Student: The target is the putative N-acetyltransferase YafP from Planctomycetota: MNPAAPLQLRPFRPEDAGACLSLFRDCVHRINARDYTQQQLDAWAPATIDQEAWRARFDDRFAYVVVEGDRVVGFTDMTRGGHLDRLFVSADHQGRGIARRLVETLLDDAAANGIDEITTDASLTAKPFFERMGFNVMREQSVECRGVHLTNYPMRRVPNNDLG

The starting design is an 84-residue minibinder: MKIELLYYGRAKPTTEDEKGKFTQREYELAKRKEIPDNEKEIEKAYKKAKEKLEEFEKKALEKVKDKIESIEIYSSKIKLKKIE

Folding the sequences together gives this model.
Amino acid sequence: MNPAAPLQLRPFRPEDAGACLSLFRDCVHRINARDYTQQQLDAWAPATIDQEAWRARFDDRFAYVVVEGDRVVGFTDMTRGGHLDRLFVSADHQGRGIARRLVETLLDDAAANGIDEITTDASLTAKPFFERMGFNVMREQSVECRGVHLTNYPMRRVPNNDLG
Amino acid sequence: MKIELLYYGRAKPTTEDEKGKFTQREYELAKRKEIPDNEKEIEKAYKKAKEKLEEFEKKALEKVKDKIESIEIYSSKIKLKKIE
């Protein structure tokens, strides 16, 4: 019997950026497809993305990956001000607690660094997950991305909101 | 010997229209340059990068000028690192 390779959470490294970009595109087009139109998905995750901008967006952030062997299967980042910007987990690795582990690691960093409030702009698809993690919806908004509008939800989590 | 200069800005101006609808727009500026490891060249490149980021931030603020809401500029930075 060959058990599944263990999942390992570690800090993001600049050389992970390409794998994270590929994972992001795959997630948007395979997972977010249930809540967004193809036009919206193409605007959000086009076939061509400025790789320099993508990599630079990780700089000076709390950022983590989950790897299966040498394969990146999940990633997240949070600004040093407490904005959780990206959270993506492989469509083929759902239901294994990967997103929860990534977010919990960012919550630990927030506590260790005196960050009192964490925010995120959750997609329609991710909103229920963030609610289960203790985030509350602040409002609904339209995001204009490459001329196309997508709905998302600014949400926030405050300290000591471990479970309601 | 080279220095990699990277400057990056990201802004998410958010407006509310007369119907109460919130719209967020994202703006991003990223530039990577290799410059000589020379103090005068580094100072010149840093000053230019700072000017470009200030121009970027000004343009982002203009997007909310006529509507009362908020602007979020959560990443505006210049980094230098030695490269091989």

How does it sit?

Tutor: All structures and outcomes here are computed estimates, not measurements. The binder's third strand pairs with a target strand, F22 and Q24 making backbone hydrogen bonds to target S142 and E144. Binder L6, Y8, R10, E28, A30 and R32 lie against the target helix bearing E52, A53, A56 and R57. Binder K12 reaches target H83 and D121, while K77 and K79 meet target D59.

Student: The first trial is Q24D/E34I. Besides pairing backbones, Q24 rests on target Q141; E34 has no steady contact. What happens?

Tutor: It scores far below the start, with no reliable placement on the target. Aspartate is shorter and a poor strand former, so it may weaken the pairing, though E34I could contribute.

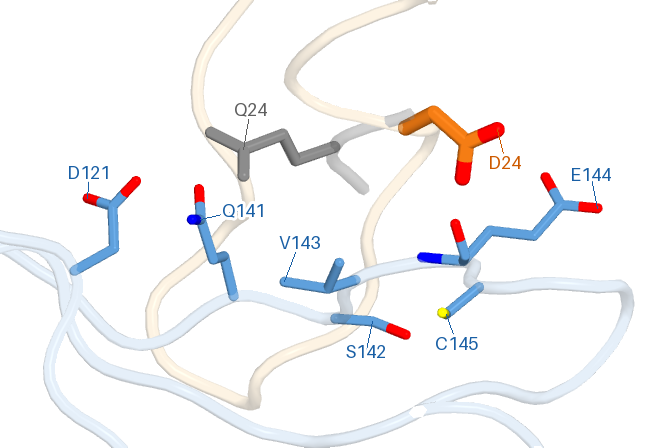
Q24D laid onto the earlier pose near target D121 and Q141 to C145, with the old side chain gray, the new orange and target residues blue. In every panel, a dashed line is a polar contact in that particular model; the discussion ignores those that don't recur across predictions.

Student: What about R10I/F22L/Q24R? R10, in the first strand, lies against target R57 and near R61, both like charges. F22 covers target R139 and Q141, and Q24 also touches Q141.

Tutor: Predicted affinity falls steeply, and no convincing complex forms. Changing both pairing residues may unsettle the strand, but R10I's share is unknown.

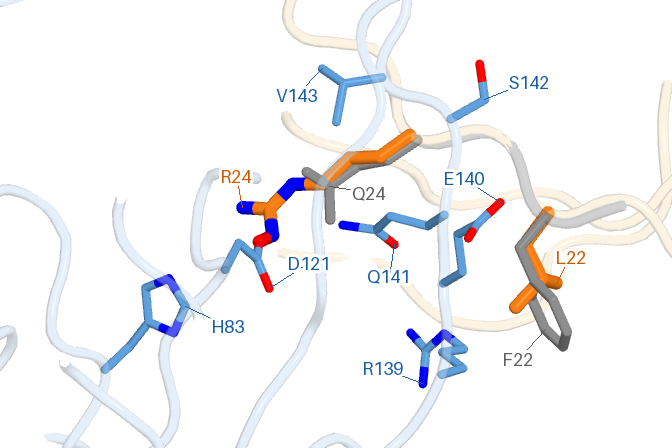
Q24R and F22L near target D121 and R139 to V143.

Student: Next is G9A/I73R/K77H. G9 and the loop residue I73 make no steady contact; K77, in the fourth strand, hydrogen-bonds to target D59's backbone.

Tutor: This scores above the start and becomes the working design, carrying all three mutations forward. R73 lies against target H83 and forms a salt bridge with D121. H77 hydrogen-bonds to D59, A9 has no steady partner, and binder Q24 gains hydrogen bonds to target D121 and Q141. The new charge pair is a plausible reason, though no mutation is isolated.

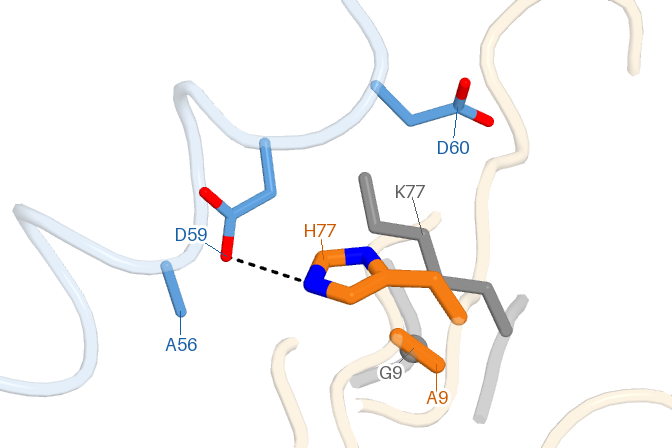
K77H and G9A near target A56, D59 and D60.

Student: And F22M/Q24I/E28D? F22 covers target R139 and Q141, Q24 bonds to D121 and Q141, and E28 only grazes A53 and R57.

Tutor: It scores far below the working design and finds no dependable pose. Isoleucine suits strands but cannot make glutamine's side-chain hydrogen bonds, and methionine lacks a flat ring; either might matter.

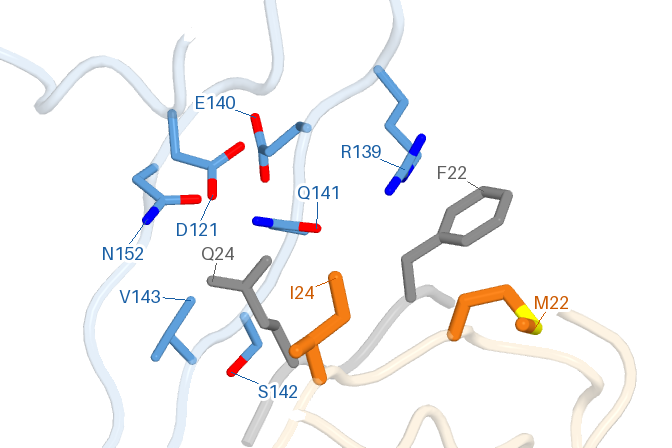
Q24I and F22M near target D121, R139 to V143 and N152.

Student: How does F22N/R25K/R73E fare? F22 lies over target R139 and Q141, while R25 and R73 form salt bridges with E144 and D121, respectively.

Tutor: There is a large fall in predicted affinity. N22 keeps the backbone bond to target S142 but loses the side-chain packing, K25 keeps its bridge, and E73 loses steady contact. Backbone pairing alone seems insufficient, and glutamate is a poor match for acidic D121.

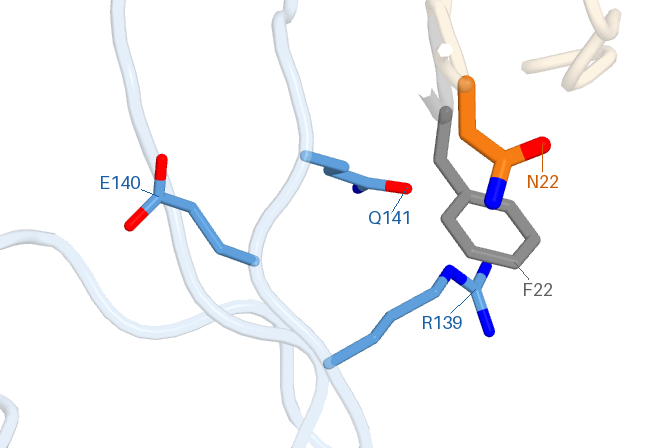
F22N beside target R139, E140 and Q141.

Student: Then Q24L/E26K/R73I. Q24 and R73 both bond to target D121, while E26 brushes V143 and E144.

Tutor: This lands far below the working design, without a trustworthy pose. The starting design docked with I73, so that reversion alone is an unlikely explanation. Removing both partners of D121 may be the trouble, or E26K may contribute.

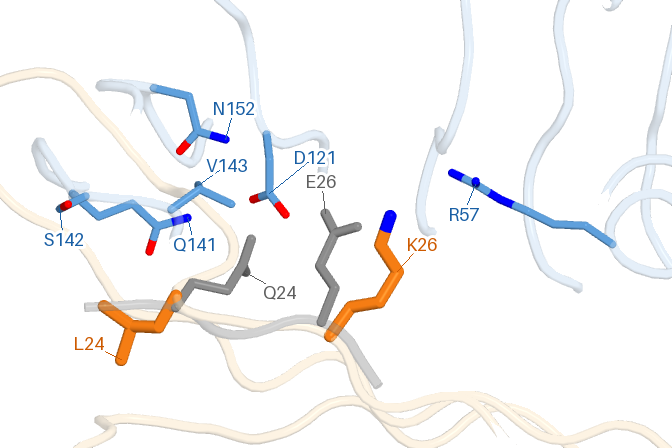
Q24L and E26K laid onto the earlier pose near target R57, D121 and Q141 to V143.

Student: What of R10W/T14H/R25K? R10 rests on target R57, T14 in the second strand skims R139 and Q141, and R25 pairs with E144.

Tutor: Predicted affinity falls. Yet W10 spreads over target R57, T79 and H83, H14 hydrogen-bonds to R139 and touches P154, and K25 retains the bridge. The contacts don't explain the loss; a fuller interface need not score higher.

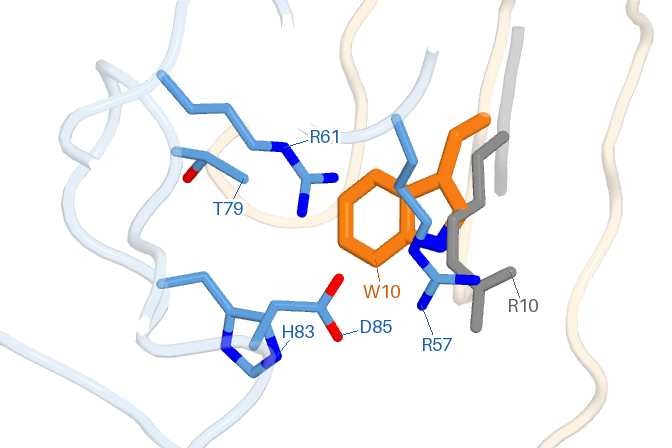
R10W among target R57, R61, T79, H83 and D85.

Student: Now L6K/R25K/E28L. L6 sits on target A56, R25 bridges to E144, and E28 lightly touches A53 and R57.

Tutor: It scores below the working design. K6 leaves A56 and only grazes target D59, L28 hardly reaches A53, and K25 holds the bridge. Losing leucine's nonpolar fit against alanine is a likely cost, though lysine may also be an imperfect substitute at 25.

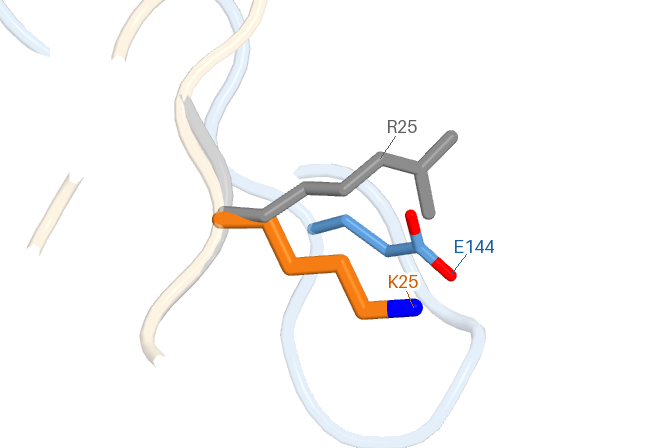
R25K beside target E144.

Student: And R10K/R73Q? R10 leans on target R57, and R73 engages H83 and D121.

Tutor: Predicted affinity falls sharply. K10 stays near the target's positive R57 and R61 but no longer packs there. Q73 has no steady contact, and binder Q24 loses its bond to D121. A new salt bridge from binder E4 to target R55 apparently cannot compensate. Arginine's flat, charged tip may be useful at both positions.

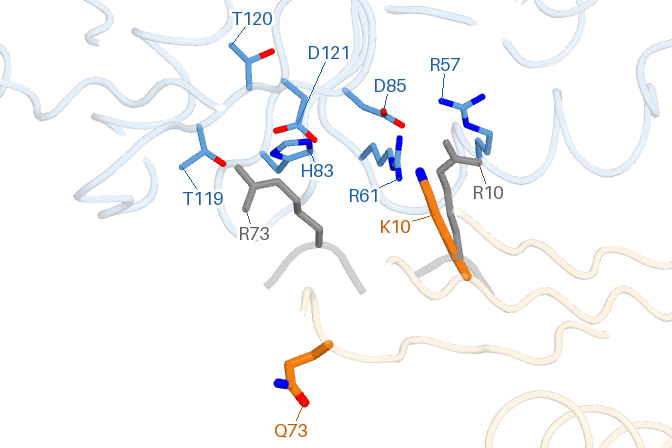
R10K and R73Q near target R57, R61, H83, D85 and D121.

Student: Next comes K12E/E69Q, both in loops. K12 hydrogen-bonds to target H83 and forms a salt bridge with D121; E69 has no steady contact.

Tutor: It scores far above the working design and replaces it, so both mutations stay. E12 gives up those bonds and sits near the like charges of target D85 and D121, while Q69 makes no steady contact. Binder E28 now settles on target A53, and A30 on E52. The contacts don't readily explain so large a gain. Perhaps removing lysine eases positive crowding around binder R10 and R73, but E69Q could also matter.

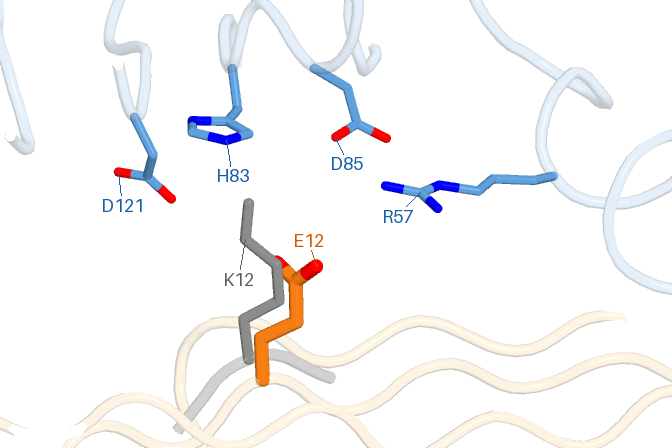
K12E near target R57, H83, D85 and D121.

Student: What does E12L/E28A do? E12 is near the target's acidic D85 and D121, and E28 rests on A53.

Tutor: Predicted affinity falls a long way. Neither new residue holds a contact; binder E26 slips off target V143, and A30 off E52. Salt bridges appear from binder R10 to target D85 and from E72 to R139, suggesting a shifted fit. Relieving the apparent repulsion brings no net benefit in this pairing.

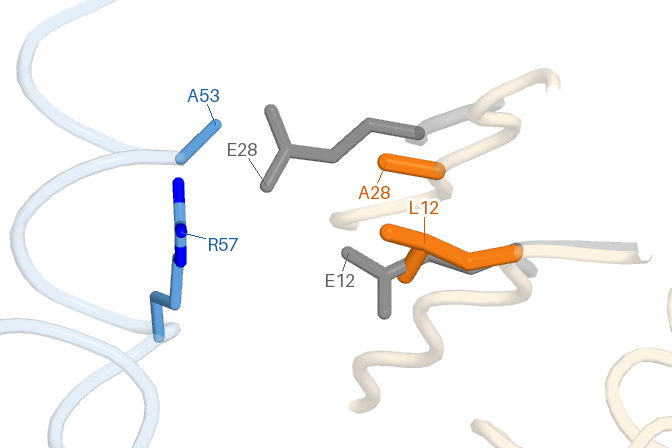
E12L and E28A with target A53 and R57.

Student: How about Q24N/E28D/R73L? Q24 hydrogen-bonds to target D121 and Q141, E28 touches A53, and R73 bonds to H83 and D121.

Tutor: That scores far below the working design. N24 preserves the backbone pairing and packing on Q141 but loses the side-chain hydrogen bonds. D28 scarcely reaches A53, and L73 loses contact. Reach probably matters: asparagine and aspartate keep the old chemistry but are a carbon shorter.

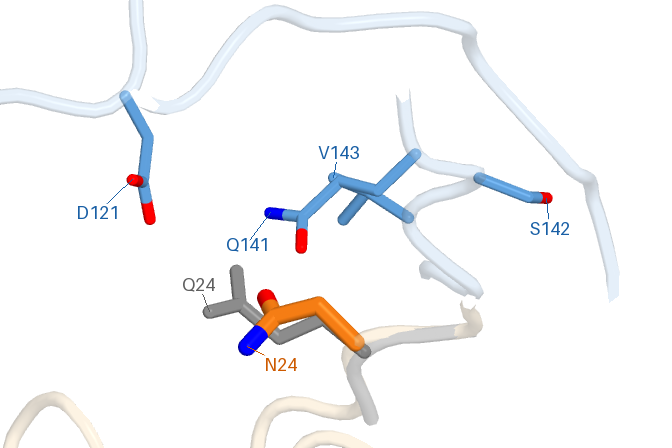
Q24N near target D121, Q141, S142 and V143.

Student: Then T14D/R25H. T14 grazes target R139 and Q141, and R25 has its salt bridge to E144.

Tutor: The fall in predicted affinity is large. D14 gains a salt bridge with R139, but H25 only brushes E144, and binder F22 and Q24 stop packing on target Q141. Shorter, mostly neutral histidine probably cannot replace arginine, and D14 may disturb the neighboring packing.

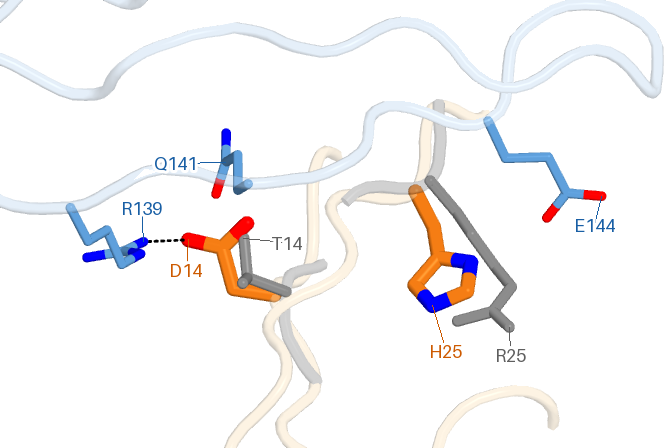
T14D and R25H near target R139, Q141 and E144.

Student: And Y8R/R10Y/H77R? Y8 spans target A53, A56 and R57, R10 touches R57, and H77 hydrogen-bonds to D59.

Tutor: It scores far below the working design, with no credible docking. Replacing Y8's ring with a positive charge beside target R57 could spoil the helix contact, though the other mutations may share responsibility.

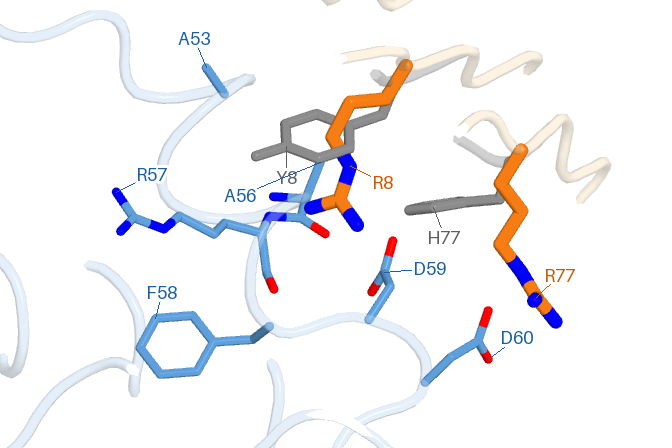
Y8R and H77R laid onto the earlier pose near target A53 and A56 to D60.

Student: What about R10A/R25M/E28Q? These positions touch target R57, E144 and A53, respectively.

Tutor: Predicted affinity falls heavily. A10 hardly touches R57, and M25 lies against E144 without a salt bridge. Target R57 gains hydrogen bonds from binder Q28 and Y8 and a salt bridge from E12, but these seemingly cannot offset the loss of the arginines.

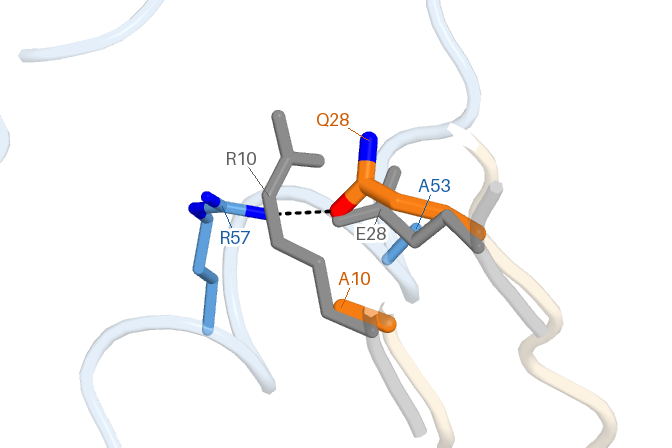
E28Q and R10A beside target A53 and R57.

Student: Next, L6Y/R10Y/R73I. L6 rests on target A56, R10 on R57, and R73 bonds to H83 and D121.

Tutor: The variant scores far below the working design, and its placement is uncertain. Bulky tyrosines might crowd the helix, while isoleucine cannot form R73's polar bonds.

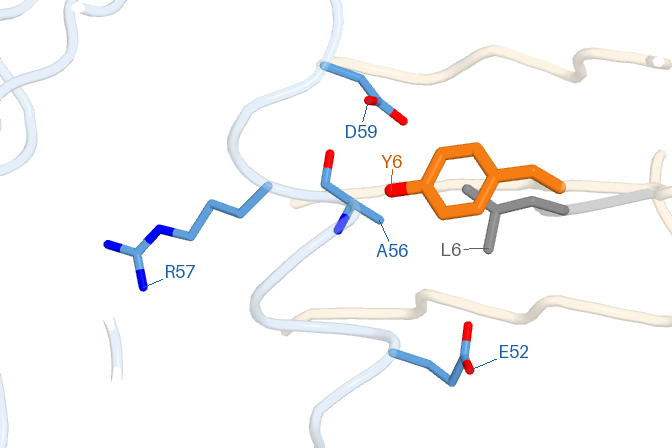
L6Y laid onto the earlier pose near target E52, A56, R57 and D59.

Student: And E28N/R32K/R73L? E28 lies on target A53, R32 on E52, and R73 pairs with H83 and D121.

Tutor: Predicted affinity falls markedly, with no reliable pose to inspect. Shorter side chains against the helix, together with losing the bridge to D121, may loosen both patches.

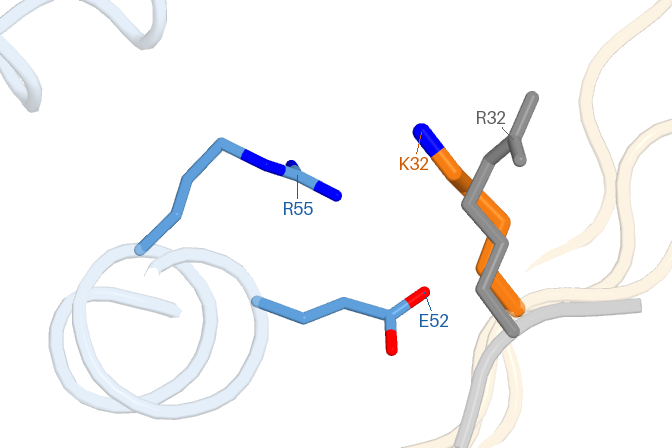
R32K near target E52 and R55.

Student: Which design is best overall?

Tutor: The one carrying G9A/K12E/E69Q/I73R/K77H, which scores far above the start and has a confidently predicted interface: MKIELLYYARAEPTTEDEKGKFTQREYELAKRKEIPDNEKEIEKAYKKAKEKLEEFEKKALEKVKDKIQSIERYSSHIKLKKIE

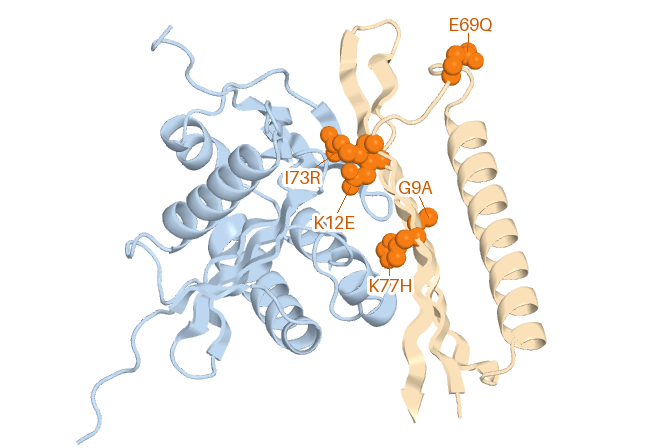
The final complex, with the target pale blue, the binder pale orange and side chains that differ from the start as orange spheres.

Student: So what does this target want from a binder?

Tutor: The predictions favor a strand paired with target S142 and E144, supported by aromatic F22 over R139 and Q141, glutamine at 24 reaching D121 and Q141, and arginine at 25 for E144. They favor arginine at binder 73 for target H83 and D121, with H77 and K79 meeting D59. Against the target helix, they favor nonpolar L6 on A56, Y8's ring across A53 to R57, the reach of E28, and A30 and R32 by E52. Binder R10 and E12 belong to the best combination despite nearby like charges.

They disfavor shortening or removing the polar side chain at 24, dropping the positive charge at 25 or 73, and adding contacts at the expense of existing packing. Because mutations always came in groups, these preferences for single positions remain inferences.